Designing a nanobody against a pyridoxamine 5'-phosphate oxidase family protein

The target is a pyridoxamine 5'-phosphate oxidase family protein from Gemmatimonadota, possibly a single domain of it.

Target sequence: MHDESHRDGIEKVAELVKDIRTAMLVTQDEQGNLHSRPMGTSEAPFDGSIWFFTPADSSKVTEIAQHPRVNVAYASPSSESYLSLSGTAEVIDDRAKIRELWSPILKAWFDSAEDPNIRLIRVDVDEAEYWDTPGGKVASLIGLVKGMVIGKGADQNNDHGTVRI

Starting nanobody, numbered sequentially rather than by an antibody scheme: QVQLQESGGGLVQAGGSLRLSCAASGTIFSIDAMGWYRQAPGKEREFVATINWGGKANYADSVKGRFTISRDNAKNTVYLQMNSLKPEDTAVYYCAVATREAIGTLYWGQGTQVTVSS

This is the structural model for those sequences.
């Protein structure tokens, strides 16, 4: 069911993803240990999925194949904005999508968008939680409420909600 | 903690040369590539050159043939030889390091000013 609160929540997540360009991608190894590392976010607009580039032989590829549930976390202490995205990851070799998402910064790791070692990680997001303080003010974090629909209107204290996608 | 220290900037006349250095120190993940970016006032930071572990270099079109990047892996140091400098090369030059695990994000230095007078 698509109501106005659900659409506003998706737009808020899209704003935060666009504003905070680096995420921590959290994966699980075969022993059940959680690992995280910073990953650059694709410039593509958020439409329910988050895209990353990775080498085909990366440990992330193996971990995702075995344990596809992941978390993608964004943090911007300077703007006091934070975002937690939970979802299911898939490793994709789609040359058209790779060319679409390609950015010159990736030349530090790959020779070009045609590099055969490139893979994409698509995280299909099904839960999002965010903390956002208008005007950069410090605010107390409040408890997480799974499935909470974000209310409309500005709040000068902070902006916190949970969105199911 | 990763620390990047740039050096070698300064004022030079058009047509002149400068050599930038950047040493990486502290706790460093496996370095995959090192490079240089620059930012002129009022503009976005732009790519200048990178060099990977094996010594393969990439350059922005605007600097090809004039700039040469090199690295000393034992010292975790990257160099940028800048020849035939033009006033449009005036910018703050930032050293950057790419690690194998952190695809799509870079570690940055504090920057060094390069000013090319006409």
């Amino acid at each position: 069911m698509h109501d106005e609160s659900h659409r506003d929540g998706i737009e808020k997540v899209a704003e935060l993803v666009k504003d905070i360009r680096t995420a921590m991608l959290v994966t699980q190894d075969e022993q059940g240990n959680l690992h995280s590392r910073p990953m650059g976010t694709s410039e593509a607009p958020f439409d329910g999925s988050i895209w990353f580039f990775t080498p085909a032989d990366s440990s992330k590829v193996t971990e995702i194949a075995q344990h596809p549930r992941v978390n993608v976390a964004y943090a911007s202490p300077s703007s006091e904005s934070y975002l937690s995205l939970s979802g299911t990851a898939e490793v994709i070799d789609d040359r058209a999508k790779i060319r679409e998402l390609w950015s010159p910064i990736l030349k530090a790791w790959f020779d070009s968008a045609e590099d055969p070692n490139i893979r994409l990680i698509r995280v299909d997001v099904d839960e999002a939680e965010y903390w956002d303080t208008p005007g950069g003010k410090v605010a107390s974090l409040i408890g997480l409420v799974k499935g909470m629909v974000i209310g409309k209107g500005a709040d000068q204290n902070n902006d916190h909600g949970t969105v199911r996608i | 903690q990763v620390q990047l220290q740039e050096s070698g900037g300064g004022l030079v006349q058009a047509g002149g040369s400068l050599r930038l250095s950047c040493a990486a120190s502290g706790t460093i993940f496996s370095i995959d590539a090192m490079g240089w970016y620059r930012q002129a006032p009022g503009k976005e930071r732009e790519f200048v050159a990178t060099i990977n572990w094996g010594g393969k270099a990439n350059y922005a079109d605007s600097v090809k043939g004039r700039f040469t990047i090199s690295r000393d892996n034992a010292k975790n140091t990257v160099y940028l030889q800048m020849n035939s400098l033009k006033p449009e090369d005036t910018a703050v030059y930032y050293c950057a390091v790419a690690t194998r695990e952190a695809i799509g994000t870079l570690y940055w230095g504090q920057g060094t000013q390069v000013t090319v007078s006409s």

All structures and outcomes described here are computed predictions, and none comes from an experiment.

1. What happens with L106I in the binder's CDR3? In the starting design, which is the current lead, this leucine rests against the target's helical residues I105 and W109.

Result: The substitution is predicted to impair binding, and leucine stays. The variant cannot be placed reliably on the target. Isoleucine is equally hydrophobic but branches closer to the backbone, so shape may matter here.

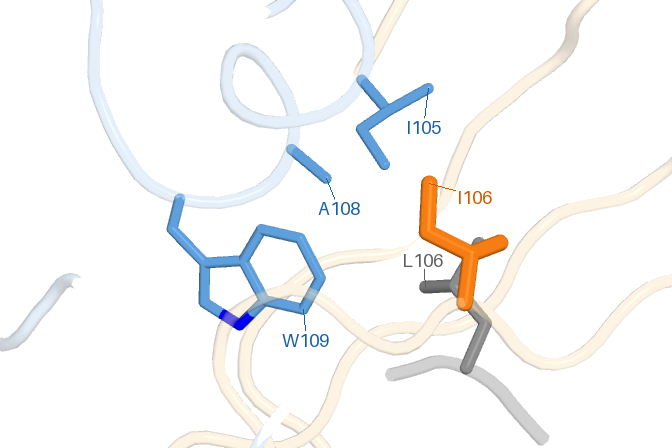
L106I near target I105, A108 and W109, with the old side chain in gray, the new one in orange and target residues in blue. Each close-up shows one of several predicted models, with close polar atoms joined by dashes; the discussion ignores those that don't recur across predictions.

2. How does K56Y in CDR2 fare? The lysine lies against target loop residue D111 and forms a salt bridge with it.

Result: Predicted binding is essentially unchanged, and the current lead keeps lysine. Tyrosine only grazes D111, while binder E101 gains contact with target R37. Either the salt bridge contributes little, or the new contact offsets its loss.

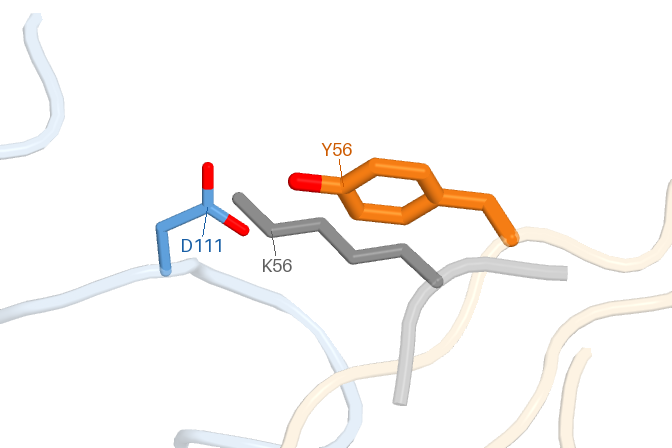
K56Y beside target D111.

3. What does A102R do in CDR3? The small alanine sits against P38, in a target strand.

Result: The modelled interaction gets weaker, so the substitution is dropped. No dependable pose emerges to show new contacts. A long, charged side chain may be hard to accommodate beside the nonpolar proline ring.

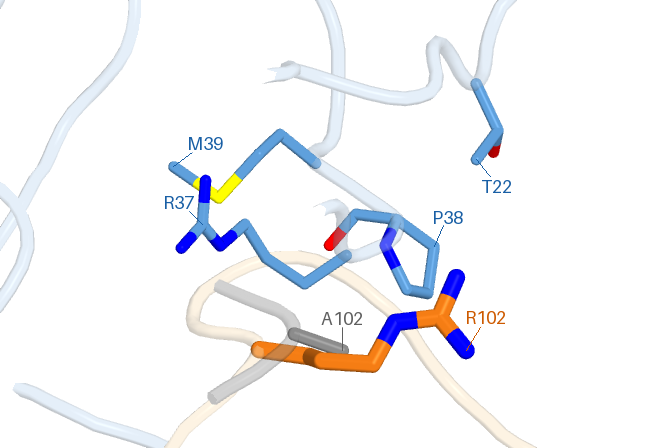
A102R, laid onto the earlier design's pose, with target T22, R37, P38 and M39.

4. What follows from adding a side chain with G104L? This CDR3 glycine makes only light contact with target G40, I105, L106 and W109.

Result: The variant is inferior by the score, and glycine remains. Its placement on the target is uncertain. Leucine might crowd this spot, or the loop might need a backbone shape that glycine adopts more easily.

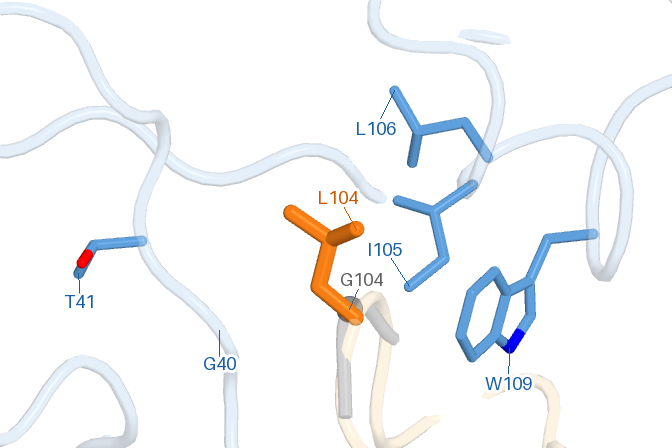
G104L among target G40, T41, I105, L106 and W109.

5. How do D32L, T105K and L106K act together? In CDR1, D32 brushes target W109. In CDR3, T105 meets target T22, and L106 covers target I105 and W109.

Result: The combination is predicted to destabilize the complex and is discarded. It yields no trustworthy pose. Putting a charged lysine at binder position 106, against a hydrophobic surface, is a plausible cause, but the three effects cannot be separated.

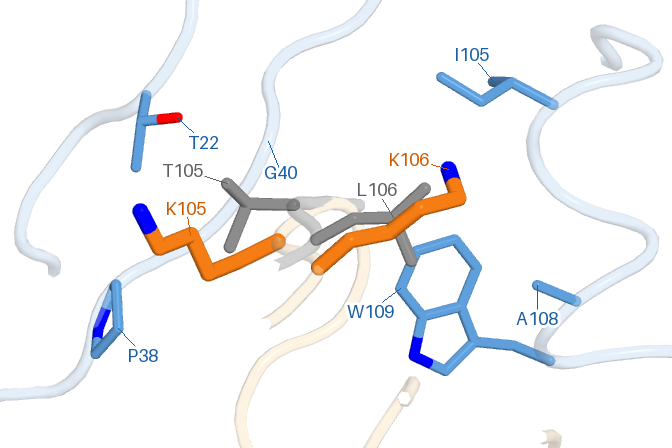
T105K and L106K with target T22, P38, G40, I105, A108 and W109.

6. What does A102L change? It replaces the binder's methyl group against target P38 with a larger aliphatic side chain.

Result: Expected affinity stays about level, and alanine is retained. Leucine reaches target T22 and M39 as well as P38, and binder F29 also meets P38. However, binder E101 loses its salt bridge to target K60, and binder I103 loses its backbone hydrogen bond to target G40. The extra packing and the lost polar bonds may cancel out.

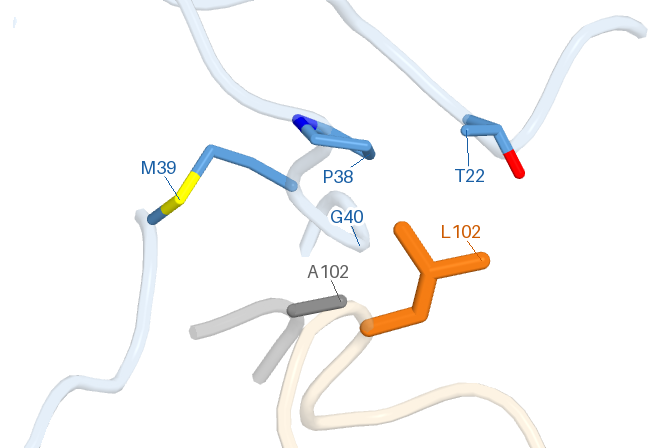
A102L with target T22, P38, M39 and G40.

7. What about an aromatic ring at the same position, with A102Y? Again, the outgoing alanine touches target P38.

Result: This substitution is expected to reduce affinity and is not kept. The pose is too uncertain to interpret. Since leucine is tolerated while arginine and tyrosine fare worse, the site seems to prefer aliphatic side chains of limited size.

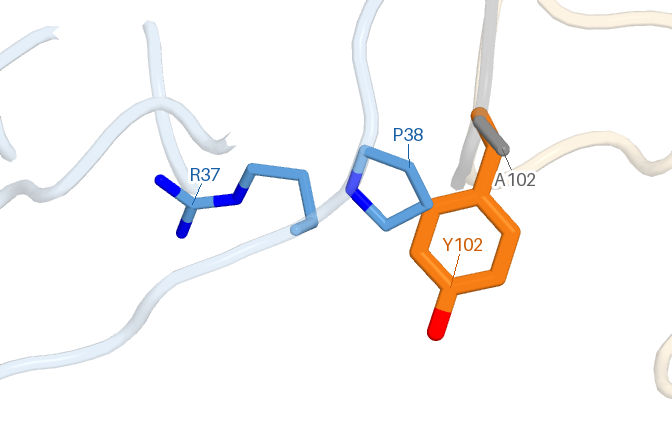
A102Y beside target R37 and P38.

8. How does CDR3 respond to T99R, I103M and G104S? Binder T99 makes a backbone hydrogen bond to target W109. I103 nestles among target M39, F53, P55 and W109 and bonds to the G40 backbone, while binder G104 skims the neighbouring surface.

Result: The variant roughly ties with the current lead, which stays. The pose shifts, and R99 only grazes W109. M103 contacts target F53, P55, L106, W109 and F110, while S104 meets F53 and hydrogen bonds to the target backbone at G40 and T41. Binder D32 and A33 gain contacts as binder K56, A102 and L106 lose some, suggesting an even trade.

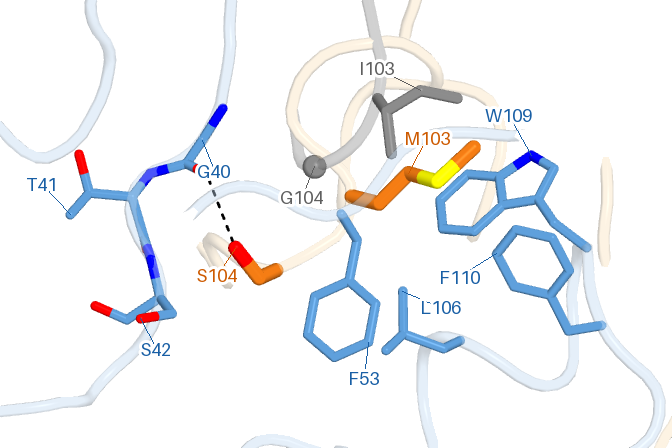
I103M and G104S with target G40, T41, S42, F53, L106, W109 and F110.

9. What is the effect of D32S in CDR1? The aspartate has only marginal contact with target W109.

Result: The substitution is predicted to improve binding, and this variant becomes the current lead. Serine lightly touches target A108 and W109, so contacts alone do not explain the gain. Removing a charge beside these nonpolar residues may lower the cost of shedding water.

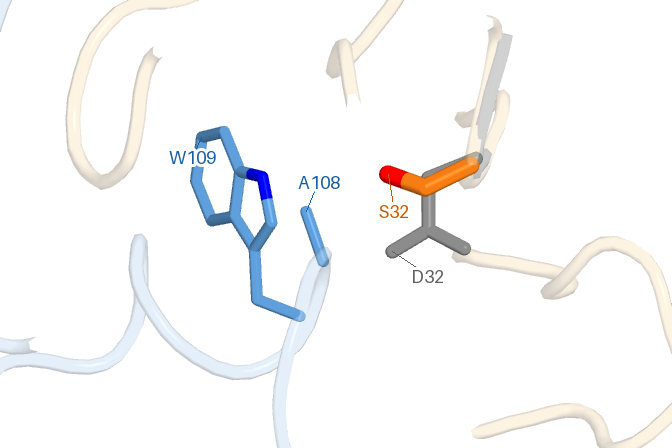
D32S near target A108 and W109.

10. How does L106I behave with S32 in place? The binder's leucine still leans on target I105 and W109.

Result: The modelled interaction again gets weaker, and leucine is kept. Once more there is no reliable pose. The same outcome in two backgrounds supports the idea that this position depends on leucine's shape.

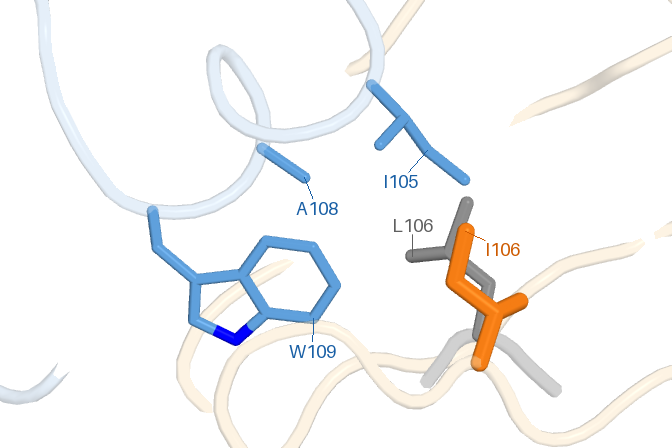
L106I with target I105, A108 and W109.

11. What comes of T50F in CDR2? The threonine sits against A108 in the target helix.

Result: T50F is predicted to stabilize the complex and joins S32 in the current lead. Phenylalanine contacts the same alanine, with no new partner. Its broad, nonpolar ring probably covers that small residue better than threonine does, without bringing a hydroxyl group into the contact.

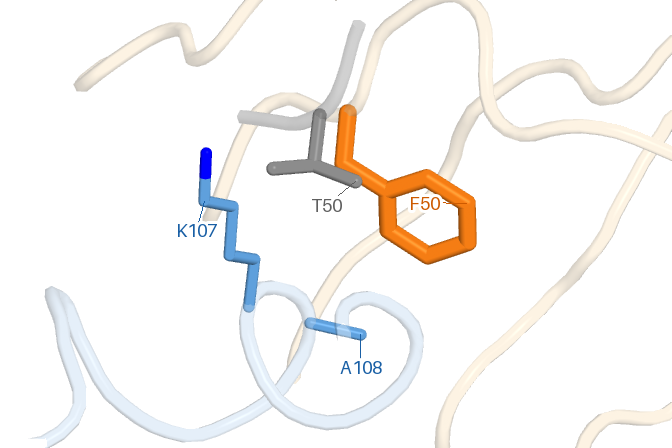
T50F beside target K107 and A108.

12. What do T99I, A102Y and G104T do jointly? Binder T99 has its backbone hydrogen bond to target W109, A102 rests on target P38, and G104 brushes target G40 and the helix.

Result: By the score, the variant is inferior, and none of it carries forward. In a shifted pose, I99 grazes target T22, Y102 meets target F53, P55, W109 and F110, and T104 bonds to the target's T41 backbone. Despite further gains along the helix, binder A33, E101 and I103 lose contact with target A108, K60 and M39, respectively. The bulkier loop may force a less favorable fit.

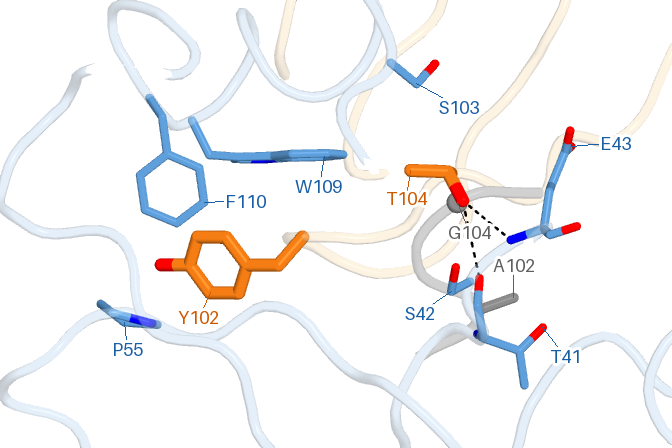
G104T and A102Y, with the old binder laid onto the new pose, near target T41, S42, E43, P55, S103, W109 and F110.

13. What happens when S32A, N58H and T99A alter all three CDRs? Binder S32 lightly touches target A108 and W109, and N58 does the same to target K107 and D111. T99 makes the backbone hydrogen bond to W109.

Result: Together they are expected to enhance affinity, and all three enter the current lead. A32 and H58 keep the same faint contacts, and A99 preserves the hydrogen bond, which needs no threonine side chain. The contacts offer no clear explanation, and no single substitution can take the credit.

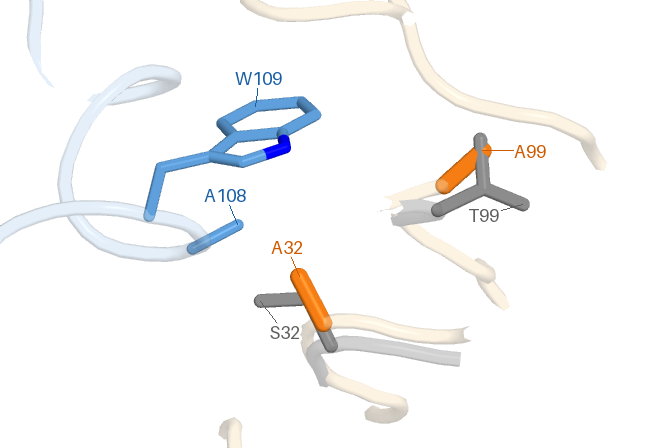
S32A and T99A with target A108 and W109.

14. Does adding a hydroxyl group through A33S matter? This CDR1 alanine lies against target A108.

Result: The modelled interaction is about as strong as before, so alanine stays. Serine hydrogen bonds to the A108 backbone, while binder K56 loses its packing against target D111. The new bond may do little more than repay the cost of taking a hydroxyl out of water.

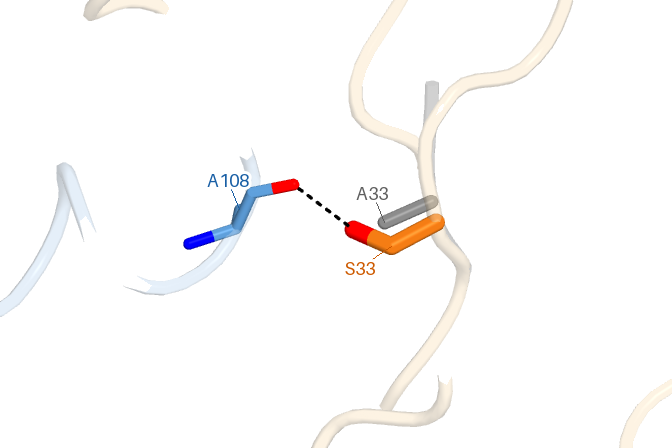
A33S beside target A108.

15. How does I103L fare? The binder's isoleucine fits among target M39, F53, P55 and W109, and its backbone pairs with that of target G40.

Result: I103L is predicted to impair binding severely and is rejected. Leucine keeps the backbone bond and most partners, and adds target T54 and F110, but it loses M39. Isoleucine's branch near the backbone may fill space beside M39 that leucine leaves open.

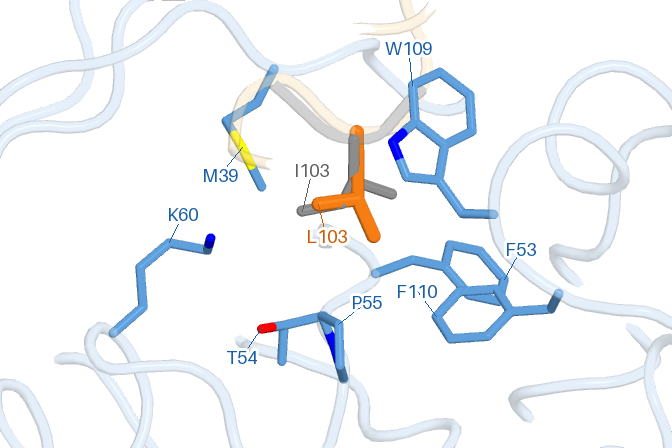
I103L among target M39, F53, T54, P55, K60, W109 and F110.

16. What is the combined effect of A98L, T105S and L106Y? Binder A98 contacts target W109. T105 now hydrogen bonds to target T22 and lies against T22 and P38, while binder L106 covers target I105 and W109.

Result: The variant is far inferior by the score and is set aside. No credible pose is found. Enlarging two residues that both face W109 could overcrowd it, and serine lacks threonine's methyl group for packing, although neither explanation is tested alone.

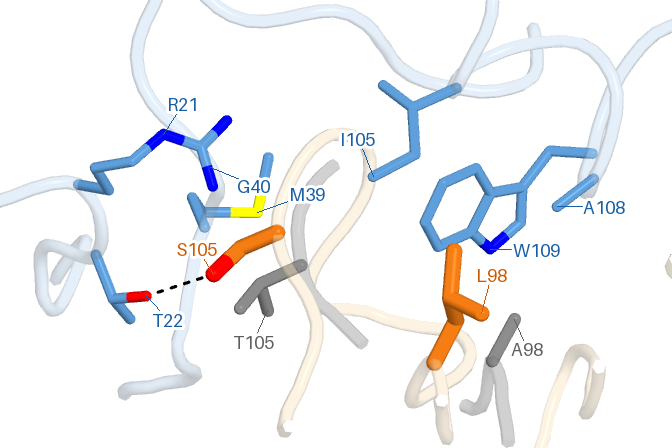
T105S and A98L with target R21, T22, M39, G40, I105, A108 and W109.

17. What does I103M do on its own? The isoleucine it replaces touches target M39, F53, P55 and W109.

Result: A large drop in affinity is expected, and isoleucine remains. Like leucine, methionine keeps the bond to target G40 and gains T54 and F110 while losing M39. This again suggests that isoleucine's shape matters in this pose. Variant 8 tolerates methionine, but alongside two other substitutions and in a shifted pose.

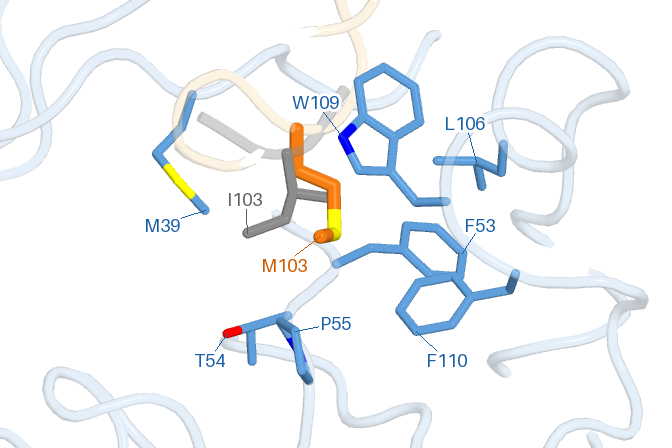
I103M among target M39, F53, T54, P55, L106, W109 and F110.

18. What does a negative charge do, introduced by L106D? The binder's leucine makes hydrophobic contact with target I105 and W109.

Result: The substitution is predicted to destabilize the complex greatly, leaving the current lead unchanged. Aspartate forms a salt bridge with target R21 and still touches I105, but no longer covers W109. Binder R45 comes close to the like-charged R21. Although binder F47 and F50 gain contacts, K56, I103 and T105 lose packing against target D111, M39 and P38, respectively. The salt bridge apparently cannot make up for the disrupted packing.

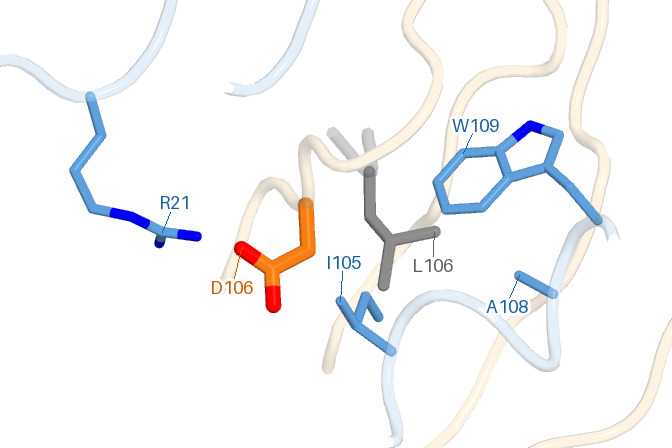
L106D with target R21, I105, A108 and W109.

The best design overall is variant 13, which carries D32A, T50F, N58H and T99A relative to the start. It is far superior to the starting nanobody by the score, though its predicted interface is only moderately confident.

Final sequence: QVQLQESGGGLVQAGGSLRLSCAASGTIFSIAAMGWYRQAPGKEREFVAFINWGGKAHYADSVKGRFTISRDNAKNTVYLQMNSLKPEDTAVYYCAVAAREAIGTLYWGQGTQVTVSS

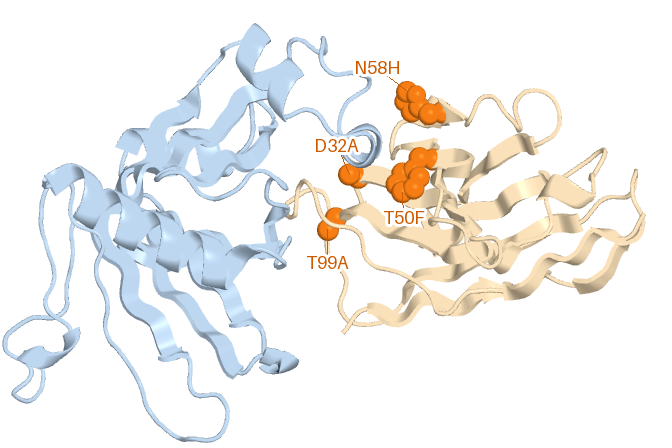
The whole final complex, with the target in pale blue, the binder in pale orange and side chains that differ from the start as orange spheres.

Against this target, the predictions favor a binder whose CDR3 carries the interface through closely fitted hydrophobic side chains. They prefer isoleucine at binder position 103, among target M39, F53, P55 and W109, with a backbone bond to G40. At position 106 they prefer leucine, against target I105 and W109. Compact binder residues complete the loop: A98 and A99 at target W109, A102 at target P38, glycine at 104, and T105 bonded to target T22.

Outside CDR3, the predictions favor phenylalanine at binder position 50 and alanine or serine at 33, both facing target A108, with a small, uncharged residue at 32. Polar contacts seem more negotiable. Binder K56 can give up its salt bridge to target D111 at little predicted cost, and binder E101 ends with a backbone hydrogen bond to target K60 in place of a salt bridge.

The predictions argue against arginine or tyrosine at binder position 102, bulk at 104 and charge at 106. They also disfavor the seemingly conservative swaps tried on their own at 103 and 106, where shape appears to count as much as hydrophobicity.